# Exploring an antibody interface with DinB

The target is the putative damage-inducible protein DinB from Armatimonas rosea.

Target sequence: MLATLTAGLSEEQLNFTAGPERFTVREVVAHMADLEEVFLERLQRTVAEDEPFLPDWDEDQAALDNHYAQSALAETLARFTAHRASVLAFLAALPPAAWHRTSLRQDKRCDLLGMAAILLGHDGYHLKQLVEYREQILAGAVS

Starting antibody Fv, numbered sequentially along each chain: VH: EVQLLESGGGLVQPGGSLRLSCAASGFDLIDYKMNWVRQAPGKGLEWVSSISRFLINIYYADSVKGRFTISRDNSKNTLYLQMNSLRAEDTAVYYCAGTMHYRGMSVWGQGTTVTVSS VL: DIQMTQSPSSLSASVGDRVTITCRSSQRIGLRTNWYQQKPGKAPKLLIFVITRLHSGVPSRFRGSGSETDFTLTISGLQPEDSATYYCQQSLDFGVTFGGGTKVEIK

Folding the sequences together gives this model.
Amino acid sequence: MLATLTAGLSEEQLNFTAGPERFTVREVVAHMADLEEVFLERLQRTVAEDEPFLPDWDEDQAALDNHYAQSALAETLARFTAHRASVLAFLAALPPAAWHRTSLRQDKRCDLLGMAAILLGHDGYHLKQLVEYREQILAGAVS
Amino acid sequence: EVQLLESGGGLVQPGGSLRLSCAASGFDLIDYKMNWVRQAPGKGLEWVSSISRFLINIYYADSVKGRFTISRDNSKNTLYLQMNSLRAEDTAVYYCAGTMHYRGMSVWGQGTTVTVSS
Amino acid sequence: DIQMTQSPSSLSASVGDRVTITCRSSQRIGLRTNWYQQKPGKAPKLLIFVITRLHSGVPSRFRGSGSETDFTLTISGLQPEDSATYYCQQSLDFGVTFGGGTKVEIK
């Protein structure tokens, strides 16, 4: 759980990163919150519309525009948690046929099941990243 | 040590095909958006294609759309470029390069040479 | 499509000089204008990202500036090892464009 992985970290520890190019703890959480929101909208449109065209999302520009490096963990964690709960509730309420509904992005067709799988894989990657960060922080890599 | 190493270049006739590989060592490829960039003899850098970490965002330069296919196998730590319907103007050194977030292409291979001649 | 026009195409300068390379985009672009250095027979190296930020290990004599459509790389106190070709790049809307390059030679 994301809240558990970030619990009790100081402001200095929220700026920990495992490498000079990598996102810090606070940036990872901000990124996950933004992506969860993007995917919630994509899932909703795929059910509500007939094969909608979904615009690309520029995650790199979002990191700059939304000031990830200065983000407040309490705010981004709350945003992720709320959007994740909405995603889970939305998926749990779907009739079986809805899982085969499709959308288009970059001239590629993807069904709702495939979109959910991509979101889970992405979230899993960043959760593993935060586990590794927390282990390094608690081992004294940053005071 | 962080390294990218391209392979699979060579001499090929127009209309032919080649598959380039780019092997990563010292880091996990999944941490990077990956790019192919080429440089024709005596010319500047030309972006060819990019692929996101999770295979959902794939982009091509107009000059290669429909002919080239970028792919990655994160379990093998390897990036690929399948080049079909090759033309003389595809003759270049092909570099793979990695981008972490918004920081530009910070990791580069040494390049592999593709020569397309009739 | 965004075009990046780089000037000059080449220049020759002495050690210690200040050199300026410009890059102009055909459209207003965001913050992701980057600069690369390439020496003969070698792969490019990232110098500057997000217009002004120095990549790790890049000497402070390199400075990036600019906004909207006009971007500048400045080398203050040119050194012999700075003899190379320099490229601007923009990454916008899921595409990448390099400038034509500027060859810097030491007199």

All structures and binding outcomes here are computer predictions, not measurements.

## 1. What happens with asparagine in place of heavy-chain His101 and histidine in place of heavy-chain Arg103?

His101 rests against target Phe23, and Arg103 against target Glu21. Computed binding goes up from the starting design, making this variant the baseline. Both contacts persist, and Asn101 adds a hydrogen bond to Glu21's backbone, which may anchor the loop.

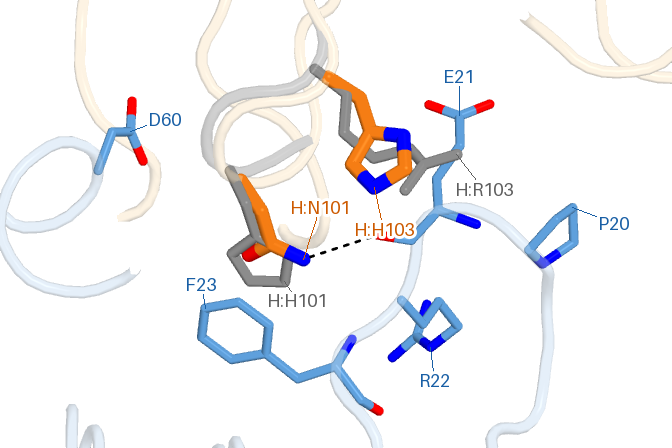
Heavy-chain Asn101 and His103 (orange) replace histidine and arginine (gray) near target Glu21 and Phe23 (blue). Here and below, any dashes link polar atoms that lie close in one sampled model; the text follows the consensus of the predictions, so the two can differ.

## 2. What about glutamate in place of heavy-chain Asp31 and proline in place of light-chain Phe94?

Asp31 forms a salt bridge with target Arg22 and a hydrogen bond with target Tyr125, while Phe94 covers target Asp56, Trp57 and Asp58. The variant is inferior by the score, so the baseline stays. Glu31 keeps only the salt bridge and proline makes no lasting contact; either loss could matter.

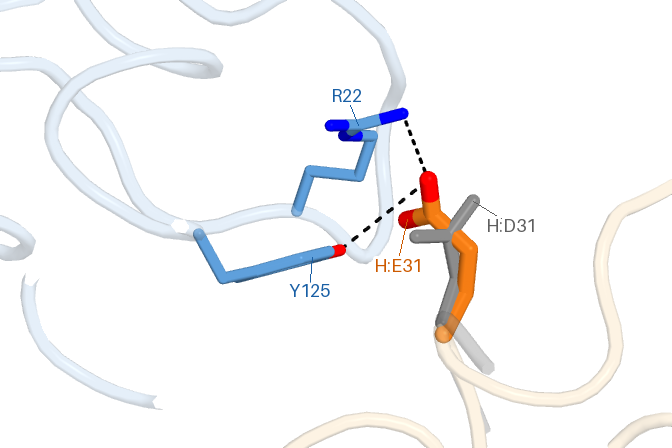
Glutamate in place of heavy-chain Asp31, near target Arg22 and Tyr125.

## 3. How does glutamate in place of heavy-chain Asp31 fare with arginine in place of heavy-chain Lys33?

Asp31 engages target Arg22 and Tyr125, and Lys33 pairs with target Asp60. Computed binding goes down sharply. Both salt bridges survive, but the bond to Tyr125 disappears again. With charges unchanged, side-chain length and shape probably matter.

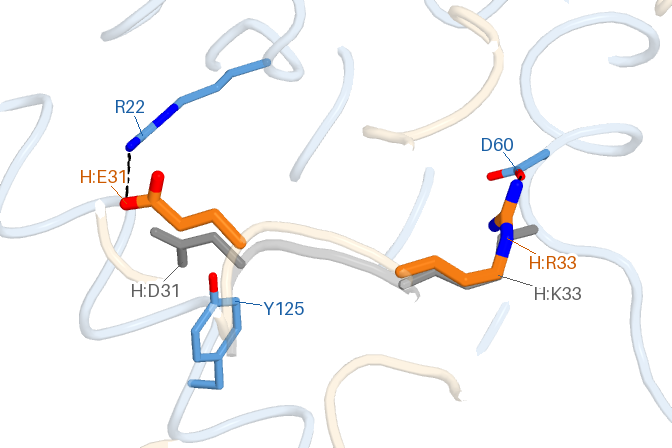
Heavy-chain Glu31 and Arg33 replace aspartate and lysine near target Arg22, Asp60 and Tyr125.

## 4. What follows from tyrosine in place of light-chain Arg32 and aspartate in place of light-chain Arg53?

Arg32 pairs with target Asp58 and touches target Asp60, Gln61 and Leu64; Arg53 only grazes Leu64. The combination is predicted to be very damaging. Tyrosine contacts target Gln61, Leu64 and Asp65 but forms no salt bridge, and Asp53 finds no steady partner. Removing positive charge near this acidic patch is a likely cost.

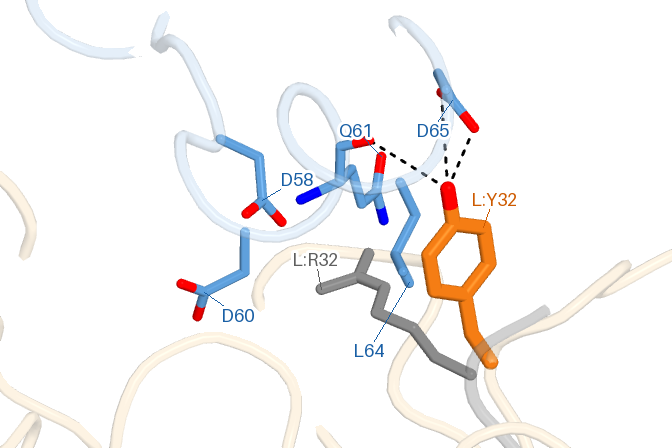
Tyrosine in place of light-chain Arg32, near target Asp58, Gln61, Leu64 and Asp65.

## 5. What does threonine in place of heavy-chain Ile58 do?

Ile58 hydrogen-bonds through its backbone to target Gln106. The replacement is predicted to be advantageous and joins the baseline. That bond remains, while heavy-chain Leu55 gains a backbone bond to target Arg105 and takes over from heavy-chain Ile56 against target Ile118. The benefit may come indirectly, from the loop resettling.

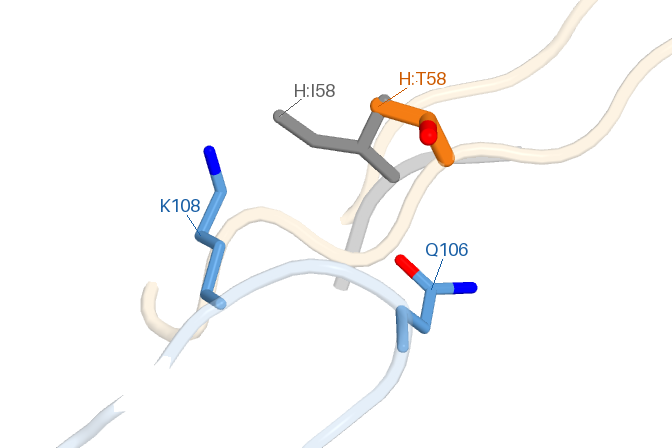
Threonine in place of heavy-chain Ile58, near target Gln106 and Lys108.

## 6. What about arginine in place of heavy-chain Asn101?

Asn101 bonds to the backbone of target Glu21 and touches target Phe23. Computed binding goes down. Arginine still meets Phe23 but loses the bond, and heavy-chain Tyr102 slips off Phe23, suggesting that a compact polar residue fits better.

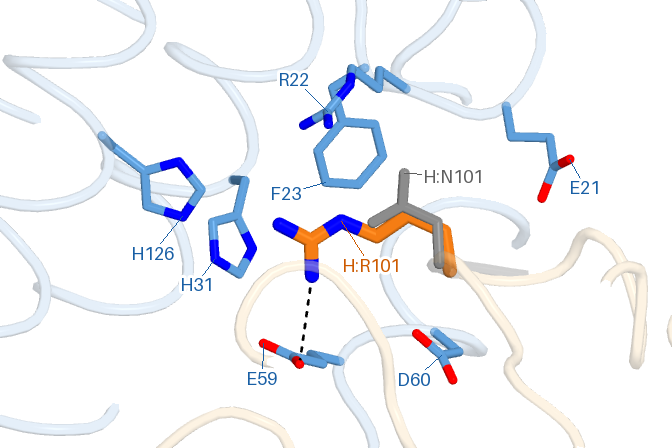
Arginine in place of heavy-chain Asn101, near target Glu21 and Phe23.

## 7. What comes of glutamate in place of heavy-chain Leu55 and alanine in place of heavy-chain Ile56?

Leu55 touches target Arg105 and Ile118, while Ile56 brushes target Arg105, Gln106 and Lys108. Superior by the score, this variant becomes the baseline. Glu55 forms salt bridges with target Arg42 and Arg105, and Ala56's backbone bonds to Lys108. Charge pairing and reduced bulk may both contribute.

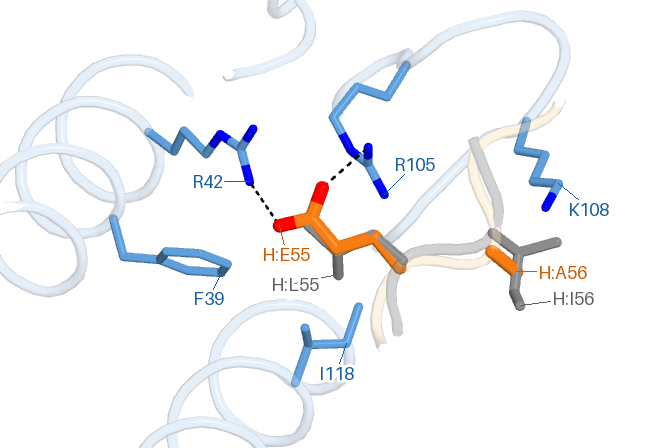
Heavy-chain Glu55 and Ala56 replace leucine and isoleucine near target Arg42, Arg105 and Lys108.

## 8. How about serine in place of heavy-chain Thr58 and glutamate in place of heavy-chain Ser106?

Thr58's backbone bonds to target Gln106, and Ser106 hydrogen-bonds to target Glu21. Together the replacements are predicted to be damaging. Ser58 preserves the backbone bond, but Glu106 puts a negative charge beside Glu21, plausibly trading a hydrogen bond for repulsion.

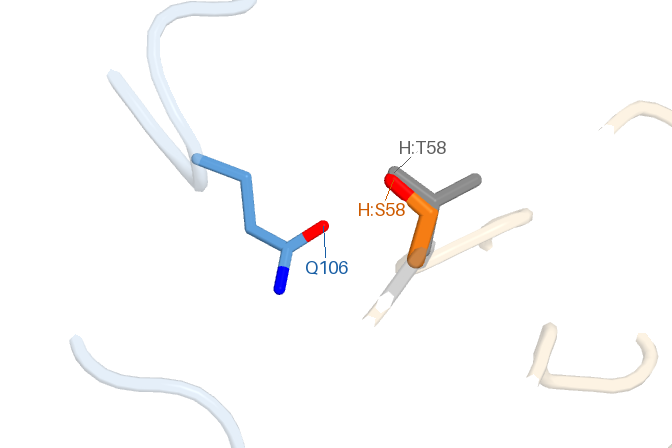
Serine in place of heavy-chain Thr58, near target Gln106.

## 9. What happens with glycine in place of light-chain Arg32?

In this baseline, Arg32 bridges target Asp58 and Asp60, bonds to target Gln61 and touches target Leu64. Computed binding falls. Glycine keeps none of these contacts, and new ones from light-chain Leu31 to Asp60 and Gln61 apparently cannot compensate.

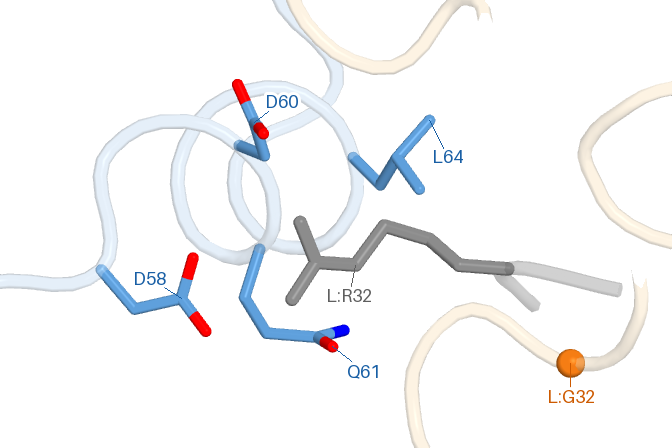
Glycine in place of light-chain Arg32, near target Asp58, Asp60, Gln61 and Leu64.

## 10. What about threonine in place of heavy-chain Ala56 and glutamine in place of heavy-chain Asn57?

Ala56's backbone bonds to target Lys108; Asn57 bonds to target Arg105 and touches target Gln106. By the score, the variant is inferior. Both hydrogen bonds vanish, with Thr56 only skimming the surface and Gln57 lying against target Asp56. Heavy-chain Glu55 also loses both salt bridges, so the larger residues may displace the loop.

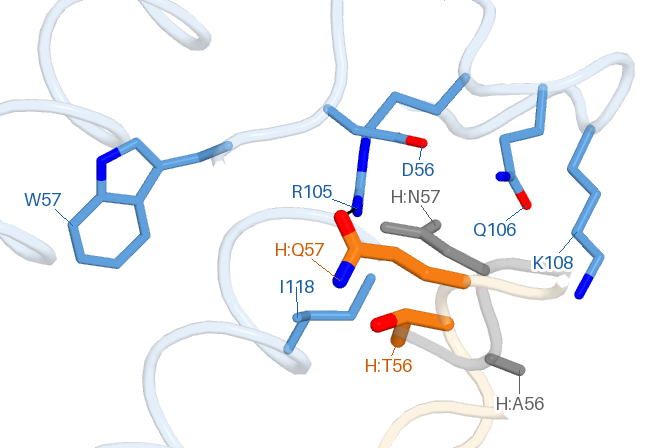
Heavy-chain Thr56 and Gln57 replace alanine and asparagine near target Asp56, Arg105 and Lys108.

## 11. How does aspartate in place of heavy-chain Glu55 fare with serine in place of light-chain Phe94?

Glu55 pairs with target Arg42 and Arg105, and Phe94 lies across target Asp56, Trp57 and Asp58. Computed binding drops. Asp55 keeps Arg105 and touches target Ile118 but seems too short for Arg42, while Ser94 makes no stable contact. Either replacement could be responsible.

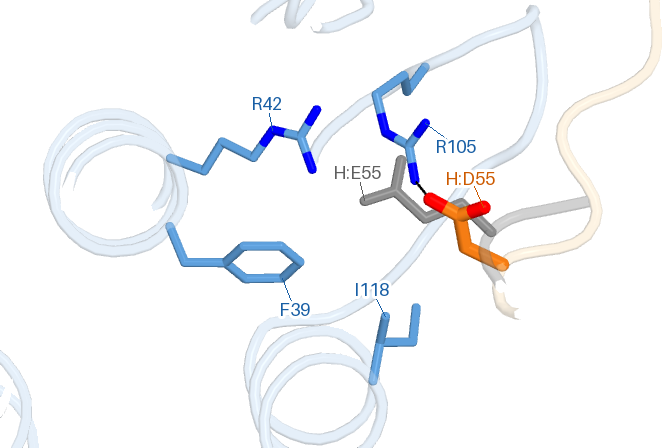
Aspartate in place of heavy-chain Glu55, near target Arg42, Arg105 and Ile118.

## 12. What follows from leucine in place of heavy-chain Phe54 and arginine in place of heavy-chain His103?

Phe54 sits against target His122 and Tyr125, and His103 against target Glu21. The pair is predicted to be damaging. Those contacts all remain, and Arg103 even adds a bond to the backbone of target Pro20, so the contacts leave this result unexplained.

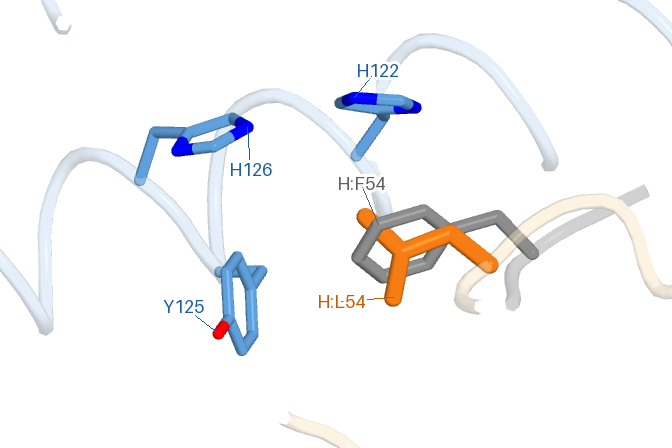
Leucine in place of heavy-chain Phe54, near target His122, Tyr125 and His126.

## 13. What comes of histidine in place of heavy-chain Tyr59 and lysine in place of heavy-chain Tyr102?

Tyr59 hydrogen-bonds to target Asp56. Tyr102 nestles among target Phe23, Asp60, Ala63 and Leu64 and bonds to target Glu27. Computed binding goes down steeply. His59 retains its bond, while Lys102 pairs with Glu27 and touches target Glu21 and Phe23 but leaves the other three residues. A salt bridge may be a poor exchange for the ring's broad packing.

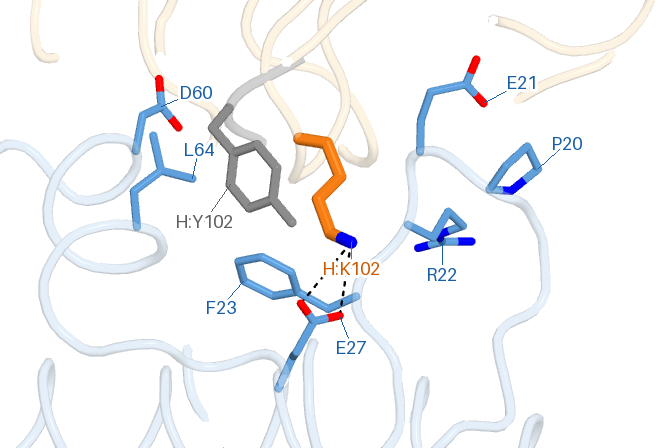
Lysine in place of heavy-chain Tyr102, near target Glu21, Phe23, Glu27 and Leu64.

## 14. How about tyrosine in place of heavy-chain Phe54 and arginine in place of heavy-chain Tyr59?

Phe54 touches target His122 and Tyr125, and Tyr59 bonds to target Asp56. This variant is far inferior by the score. Arg59 gains a salt bridge to Asp56 and a bond to target Gln106, but Tyr54 shifts from Tyr125 toward target Gly121, and light-chain Asp93 approaches target Asp58. Disturbed packing and repulsion may outweigh the gains.

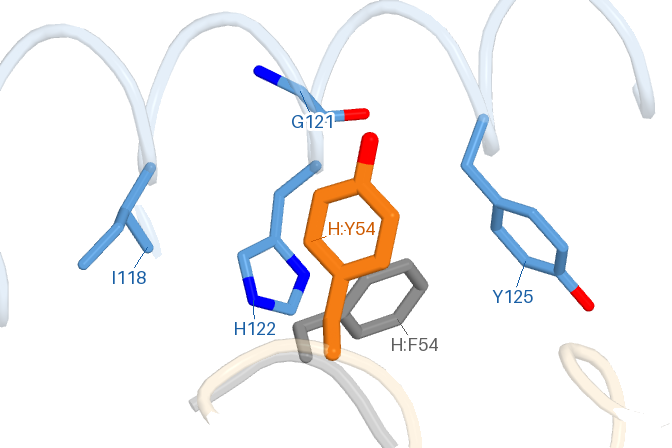
Tyrosine in place of heavy-chain Phe54, near target Gly121, His122 and Tyr125.

## 15. What does threonine in place of heavy-chain Phe54 do?

The ring leans on a target helix at His122 and Tyr125. The replacement is predicted to be damaging. Threonine holds neither contact, and salt bridges break between heavy-chain Arg53 and target Glu59 and between heavy-chain Glu55 and target Arg42. The ring probably helps position its neighbors.

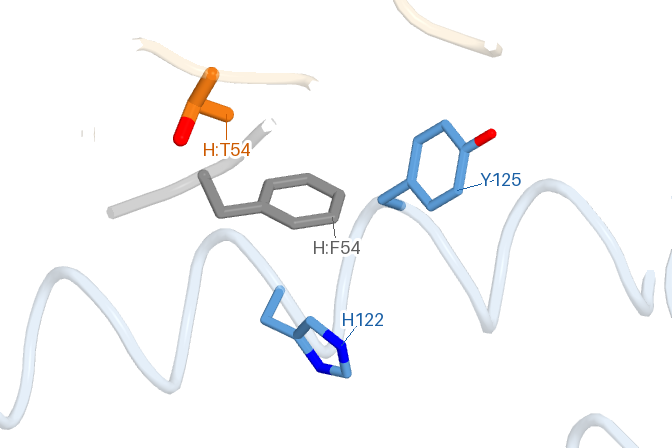
Threonine in place of heavy-chain Phe54, near target His122 and Tyr125.

## 16. What happens with leucine in place of heavy-chain Phe54 and asparagine in place of light-chain His55?

Phe54 meets target His122 and Tyr125, and His55 meets target Glu21. Computed binding goes down. Leucine keeps both partners, but Asn55 loses Glu21 and heavy-chain Arg53 loses its hydrogen bond to Tyr125. Either loss may contribute.

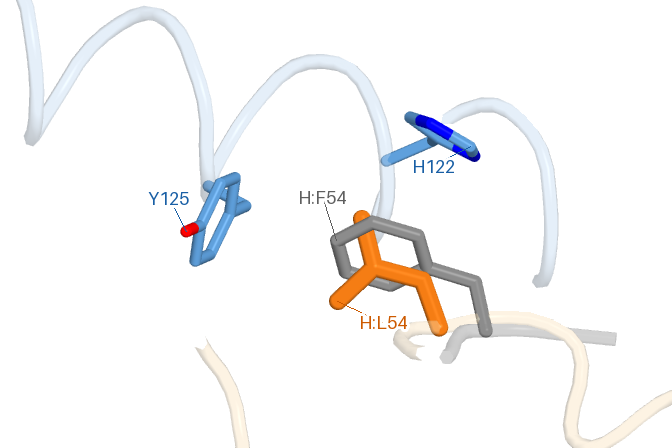
Leucine in place of heavy-chain Phe54, near target His122 and Tyr125.

## Which design comes out ahead?

Variant 7 is the best overall, far superior to the start by the score. It carries five heavy-chain replacements: Glu55, Ala56, Thr58, Asn101 and His103.

Final sequence: VH: EVQLLESGGGLVQPGGSLRLSCAASGFDLIDYKMNWVRQAPGKGLEWVSSISRFEANTYYADSVKGRFTISRDNSKNTLYLQMNSLRAEDTAVYYCAGTMNYHGMSVWGQGTTVTVSS VL: DIQMTQSPSSLSASVGDRVTITCRSSQRIGLRTNWYQQKPGKAPKLLIFVITRLHSGVPSRFRGSGSETDFTLTISGLQPEDSATYYCQQSLDFGVTFGGGTKVEIK

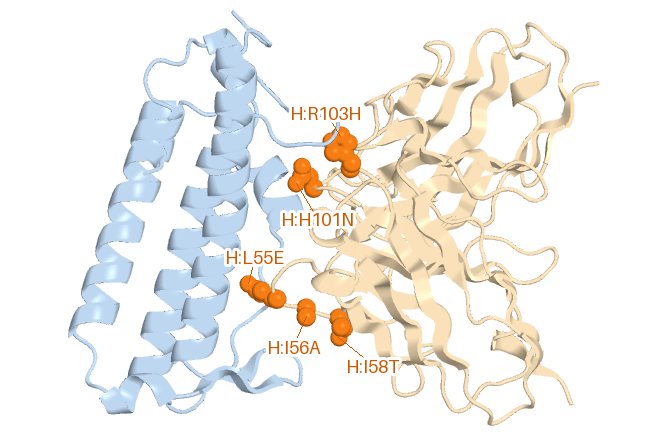
The final complex, with the target pale blue, the binder pale orange and the replaced side chains as orange spheres.

## What does this target want from a binder?

The predictions favor charges matched to each patch. Light-chain Arg32 and heavy-chain Lys33 and Arg53 face the acidic run of target Asp58, Glu59 and Asp60. Heavy-chain Asp31 meets target Arg22, and heavy-chain Glu55 is long enough to reach target Arg42 and Arg105.

They also favor aromatic packing from heavy-chain Phe54 and Tyr102 and light-chain Phe94, though only Phe54 among these is replaced alone. Elsewhere in the heavy chain, they prefer compact residues at 56 to 58, hydrogen-bonding Tyr59, Asn101 and Ser106, and histidine at 103.

By these predictions, a design should avoid stripping away those rings or light-chain Arg32, placing an acid beside target Glu21, or enlarging snug polar residues. Even replacements that preserve charge can lower computed binding.